# Side-chain replacements in a minibinder for a ChrR cupin-like protein

The target was a ChrR Cupin-like domain-containing protein from Modestobacter sp. DSM 44400.

Target sequence: MDPDERIPYRGEQPYGVSDDLVVLGALDIDASDERLWVSQARDVTFRPLLLSVSQGYFVNILRVRRSGILSRHRHAGPVHALTLRGRWHYLEHDWWAEEGGYSFEPPGDIHTLEVPDGVEEMTTLFHVTGAYI

Starting binder sequence: METIKEKLRRVLREYGLDSADFDEESLDGDVDEFYRELMRAFAKAGADVALLYKDEDGRMVVQVRKDGKVKKYTF

The predicted pose of the binder on its target:
Amino acid sequence: MDPDERIPYRGEQPYGVSDDLVVLGALDIDASDERLWVSQARDVTFRPLLLSVSQGYFVNILRVRRSGILSRHRHAGPVHALTLRGRWHYLEHDWWAEEGGYSFEPPGDIHTLEVPDGVEEMTTLFHVTGAYI
Amino acid sequence: METIKEKLRRVLREYGLDSADFDEESLDGDVDEFYRELMRAFAKAGADVALLYKDEDGRMVVQVRKDGKVKKYTF
Repeated sequence: MDPDERIPYRGEQPYGVSDDLVVLGALDIDASDERLWVSQARDVTFRPLLLSVSQGYFVNILRVRRSGILSRHRHAGPVHALTLRGRWHYLEHDWWAEEGGYSFEPPGDIHTLEVPDGVEEMTTLFHVTGAYI
Repeated sequence: METIKEKLRRVLREYGLDSADFDEESLDGDVDEFYRELMRAFAKAGADVALLYKDEDGRMVVQVRKDGKVKKYTF
């Protein structure tokens, strides 16, 4: 690339005034400002990152500090997960979500999420799409 | 110190919604109930976008776009 051709687009943006969202240090889950976490149950909290009403999706980080069955849900849209700490699985499947792992869930399945005994903390980023339209 | 739920209730009230207009129990439910009710509430308020994120200073930001106008609440 010719260095003199590093010219940003200078025309009008097609999407109006929405800013990009940059969350530095999103994976630094130990540097926790507790004001960013929403209590779901004893020892279960989540940290909202993004909610889009018009496009029907959200991104959050779930933090679980107990074992057991956390939820049973059916999502109409696909779910992406990145496990940041600990491990978990769905009772309906043979695979396990392990730290550093990415999982993709096609739409429509009923999933029962369990954190097994011996896991001191499970922290997972979830991107949930299409679930509430 | 004000929680995310208290901040969200205050933001929703600025758009004319009170406890009769959304299910506060769903805000205390699991994550799916929380987001389902928030999506429903902001849609009832006429918002096209609602964003929740942490800015460069570590503060929580709630950004709402309605009628082509964007308003940010920083906590």

Every structure and binding outcome here was predicted by computation, and none was measured.

Design 1. Asp48→Thr, in the binder's first strand, made predicted binding weaker. Asp48 had hydrogen-bonded through its backbone to target Ser54, whereas the variant could not be placed reliably on the target. Threonine retains those backbone atoms, so its branched side chain may have disturbed the local conformation.

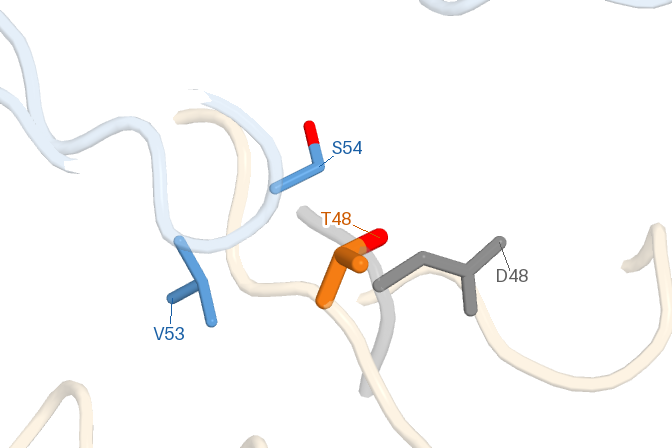
Asp48→Thr near target Val53 and Ser54, with the old side chain gray, the new one orange and target residues blue. Each close-up shows one of several predicted models, with close polar atoms joined by dashes; only those that persist from model to model count as bonds in the text.

Design 2. Gly29→Ser, Phe34→Lys and Tyr35→Glu versus the best design so far: the predicted advantage stayed with the starting sequence. Loop residue Gly29 had no lasting contact, but in the third helix Phe34 had rested on target Val38 and Phe46, and Tyr35 on target Phe46, Phe58 and Asn60. The variant had no dependable binding mode. Charges probably suited this largely nonpolar surface poorly, though no replacement was tested alone.

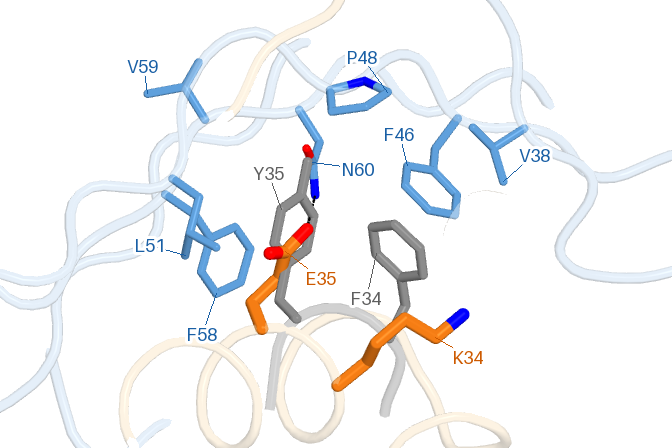
Tyr35→Glu and Phe34→Lys with target Val38, Phe46, Phe58 and Asn60.

Design 3. Tyr53→Leu amounted to a neutral change in predicted binding and was not kept. This first-strand position traded target Leu21 and Val23 for Arg47, Pro48 and Leu49, while binder Val31 and Lys54 lost contacts. The new packing may have offset those losses.

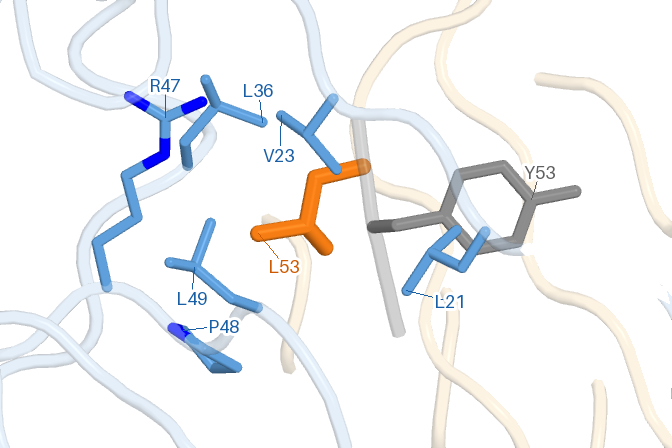
Tyr53→Leu with target Leu21, Val23, Arg47, Pro48 and Leu49.

Design 4. With Ala47→Val applied, binding was predicted to be enhanced, and this became the best design so far. Either residue at this loop position only grazed target Val53, so local contacts did not explain the gain. Elsewhere, binder Ile4 gained a backbone hydrogen bond with target Arg35, while binder Val31 lost its bond to target Gln40 and binder Met39 left target Gly56.

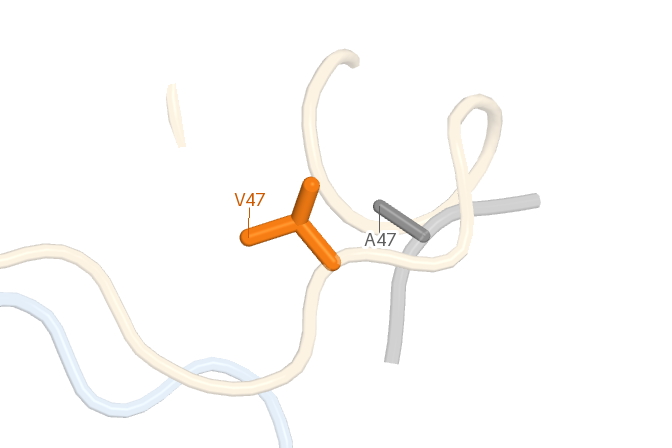
Ala47→Val, with no target residue near enough to draw.

Design 5. For the Leu51→Asp variant, predicted affinity fell sharply relative to the best design so far. The binder's Leu51, in the first strand, had nestled against target Leu21 and Leu50, and with aspartate no convincing complex emerged. Burying a carboxylate between leucines would be costly, since nothing there replaces the water it gives up.

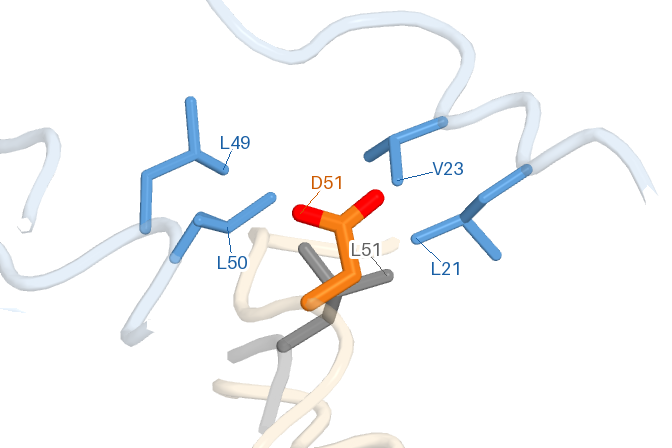
Leu51→Asp, overlaid on the earlier design's pose, with target Leu21, Val23, Leu49 and Leu50.

Design 6. Tyr35→Val made predicted binding no different, and tyrosine stayed. Its ring had contacted target Phe46, Pro48, Leu51, Phe58 and Asn60, with a hydrogen bond to Asn60. Valine met target Phe58 and Tyr132, while binder Val31 and Met39 recovered the contacts lost in design 4. The large ring perhaps earned its own contacts at its neighbors' expense.

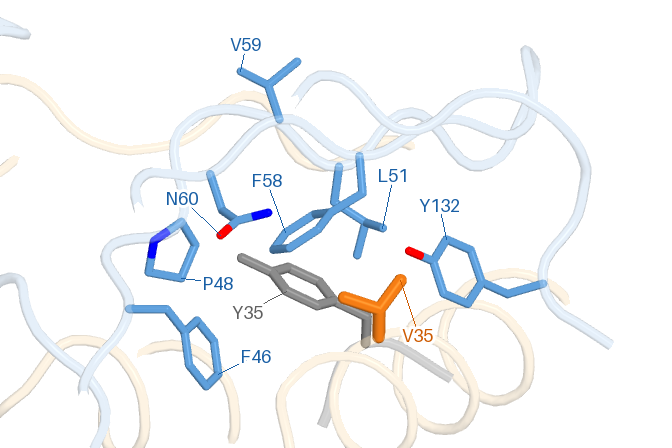
Tyr35→Val with target Phe46, Phe58, Asn60 and Tyr132.

Design 7. Ile4→Leu, Asp32→Gln and Gln63→Glu versus the best design so far: the predicted advantage went to the variant, and all three were carried forward. In the first helix, position 4 exchanged target Arg35 and Leu36 for nonpolar packing with Val38 and Pro48. Binder Gln32 leaned on target His73, to which aspartate had hydrogen-bonded, and second-strand position 63 lost a faint contact with target Leu21. Binder Val31 also regained its bond to target Gln40. No single replacement could be credited.

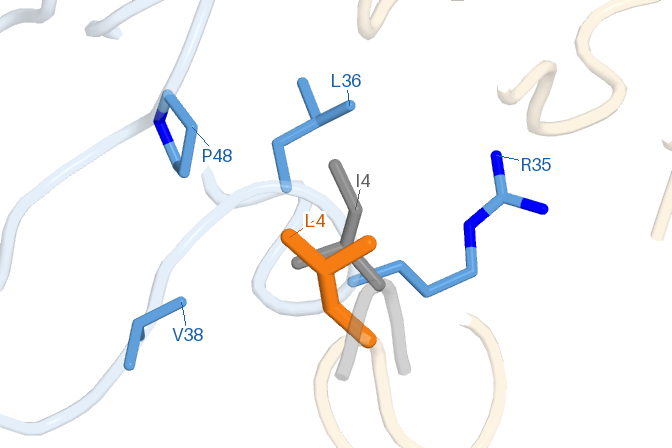
Ile4→Leu with target Arg35, Leu36, Val38 and Pro48.

Design 8. Met39→Leu was a setback for predicted binding. Both side chains reached from the third helix to target Leu51, Val53 and Tyr132, so the contacts offered no explanation. Flexible, unbranched methionine may simply have fitted that surface more closely.

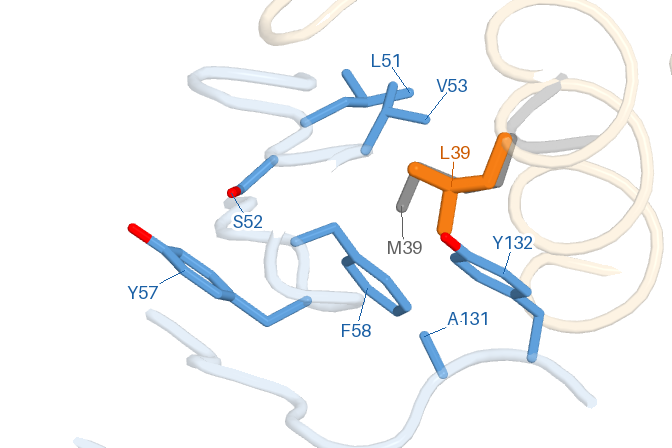
Met39→Leu with target Leu51, Val53, Phe58 and Tyr132.

Design 9. With Tyr35→Met applied, modelled binding was greatly enhanced, and the replacement was kept. Methionine held on to target Pro48, Leu51, Phe58 and Asn60, giving up Phe46 and the hydrogen bond to Asn60. Binder Asp30, Val31 and Gln32 gained contacts with target His73, Asn60 and His75, respectively, although binder Phe34, Met39 and Phe42 lost some packing. A long, pliable side chain plausibly filled the site while letting the start of the helix settle closer.

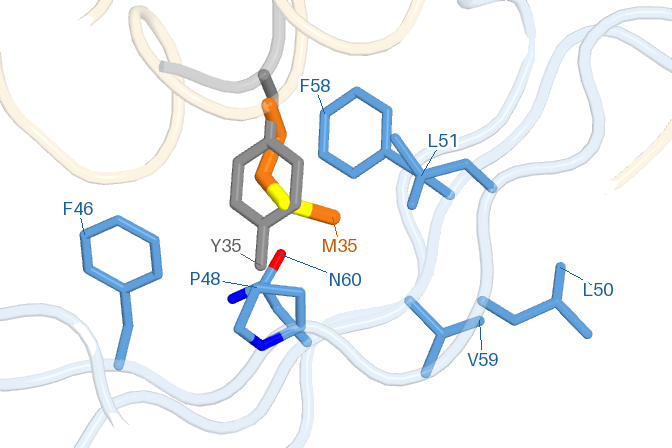
Tyr35→Met with target Phe46, Pro48, Leu51, Phe58 and Asn60.

Design 10. For the Ala50→Val variant, computed affinity stayed level, so alanine was retained. Both first-strand residues lay against target Leu51 and paired with its backbone, an interaction that apparently needed no larger side chain. Extra contacts from binder Asp48 and Lys54 brought no evident benefit.

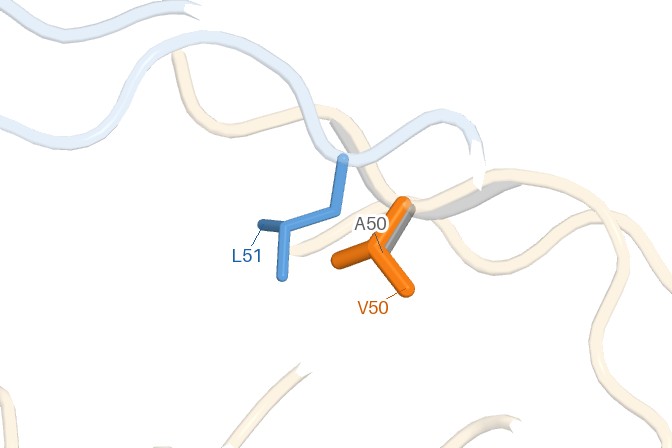
Ala50→Val beside target Leu51.

Design 11. Leu52→Glu made predicted binding much weaker. Leu52 had covered target Pro48 and joined the first strand to target Leu49 by a backbone hydrogen bond. The variant's position on the target was uncertain, probably because a charge was unwelcome in this nonpolar stretch of the strand pairing.

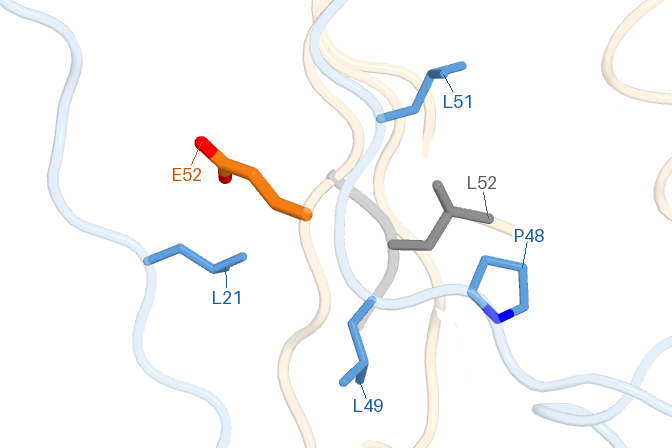
Leu52→Glu with target Leu21, Pro48, Leu49 and Leu51.

Design 12. Gln32→Asp versus the best design so far: a predicted tie, and glutamine stayed. Restoring the original aspartate preserved packing with target His73 but removed the hydrogen bond to target His75. That bond therefore seemed to contribute little.

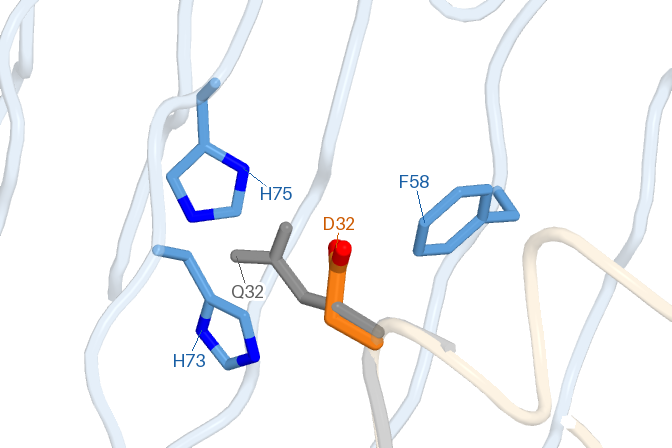
Gln32→Asp with target Phe58, His73 and His75.

Design 13. Met35→Val was a large setback in the predictions. Valine still touched target Leu51 and Phe58 but no longer Pro48 or Asn60, and binder Val31, Arg36 and Met39 also lost contacts. This agreed with valine's earlier tie with tyrosine: valine was perhaps too short and tyrosine too bulky, while methionine had both reach and flexibility.

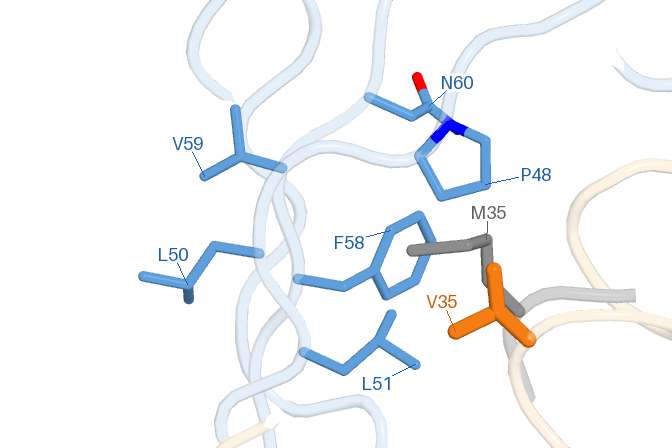
Met35→Val with target Pro48, Leu51, Phe58 and Asn60.

Design 14. With Arg65→Pro applied, expected binding was severely reduced. In the second strand, Arg65 had lain against target Ser18 and hydrogen-bonded to the backbone of target Asp19. The variant gave no trustworthy arrangement of the two chains. Proline cannot donate that bond and, lacking a backbone NH, may also have distorted the strand.

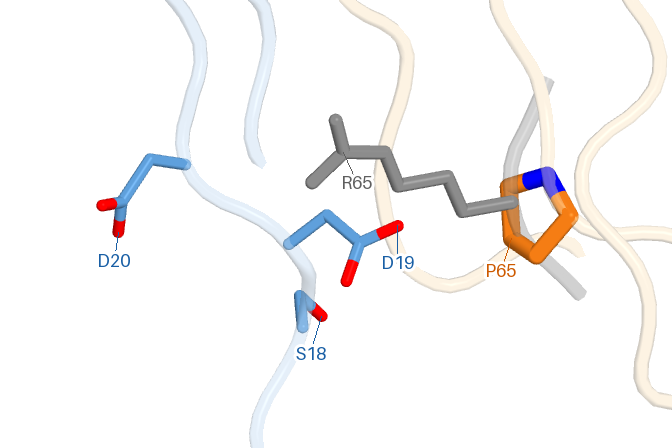
Arg65→Pro with target Ser18, Asp19 and Asp20.

Design 15. For the Val31→Ile variant, predicted affinity fell. At the start of the third helix, isoleucine kept valine's contacts with target Gln40, Phe46 and Asn60 and added Leu62, while binder Met60 lost target Leu36. The contacts did not clearly explain the decline, though the extra bulk may have crowded an already filled site.

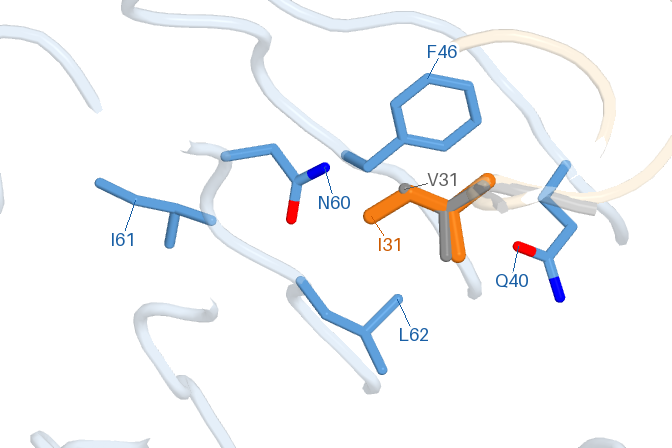
Val31→Ile with target Gln40, Phe46, Asn60 and Leu62.

Design 16. Arg40→Val, Tyr53→Val and Met60→Phe together made modelled binding far weaker. Third-helix position 40 lost target Ile133, and position 53 left target Leu21 for only glancing contacts. In the second strand, Phe60 kept target Leu36 and added Asp33 and Arg35. Among other shifts, binder Lys54 lost its salt bridge to target Asp30. The losses apparently outweighed the gains, but the cost could not be assigned to one replacement.

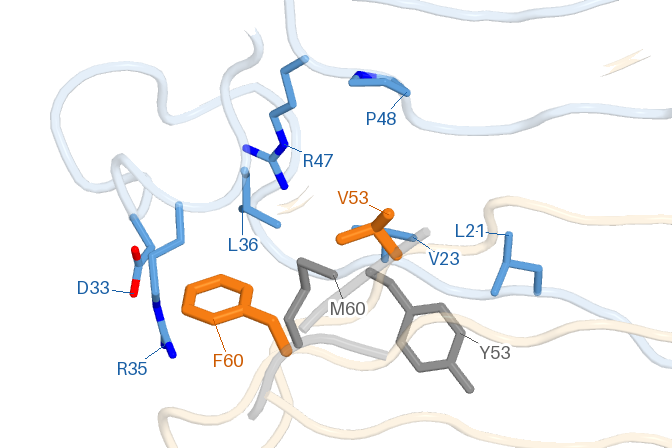
Tyr53→Val and Met60→Phe with target Leu21, Val23, Asp33, Arg35 and Leu36.

Design 17. Gln32→Arg, Leu52→Gln and Arg65→Glu versus the best design so far: the predicted advantage lay heavily with the existing design. Arg32 preserved the contacts with target His73 and His75. Gln52 kept the strand pairing but replaced packing on target Pro48 with hydrogen bonds to the target backbone at Leu36 and Pro48, also resting on Leu36. Glu65 bonded to target Ser18 instead of Asp19. Polarity at position 52, or a negative charge near target Asp19, may have hurt, but these effects were not separated.

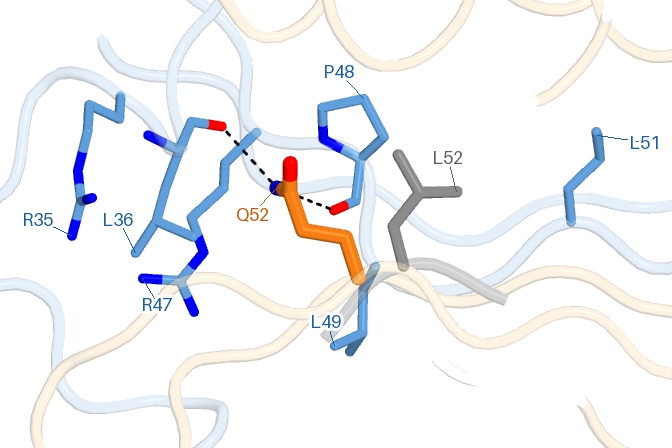
Leu52→Gln with target Leu36, Pro48 and Leu49.

The best design overall was design 9, predicted to bind far better than the start. It carried Ile4→Leu, Asp32→Gln, Tyr35→Met, Ala47→Val and Gln63→Glu.

Final binder sequence: METLKEKLRRVLREYGLDSADFDEESLDGDVQEFMRELMRAFAKAGVDVALLYKDEDGRMVVEVRKDGKVKKYTF

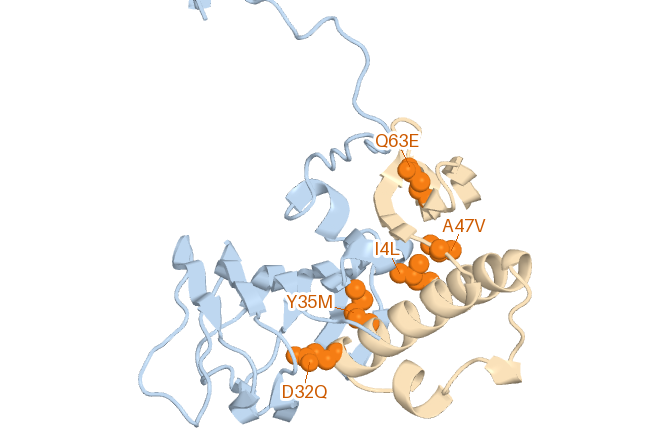
The final complex, with the target pale blue, the binder pale orange and side chains that differ from the start as orange spheres.

The predictions favored a binder whose third helix laid nonpolar side chains over target Phe46, Pro48, Leu51 and Phe58. Fit appeared to matter more than size: methionine was preferred to tyrosine or valine at binder position 35 and to leucine at 39, and valine to isoleucine at 31. Position 32 accepted glutamine or aspartate. Valine was favored at 47 for unclear reasons, and Leu4 and Glu63 only as part of a group.

The predictions also favored a first strand paired with the target backbone through binder positions 48, 50 and 52, with aspartate at 48, alanine or valine at 50, leucines at 51 and 52, and tyrosine or leucine at 53, supported by Arg65 in the next strand. They argued against acidic residues at 51 or 52, proline at 65 and, less certainly, charges at 34 and 35. Added contacts or hydrogen bonds alone were no dependable sign of stronger predicted binding.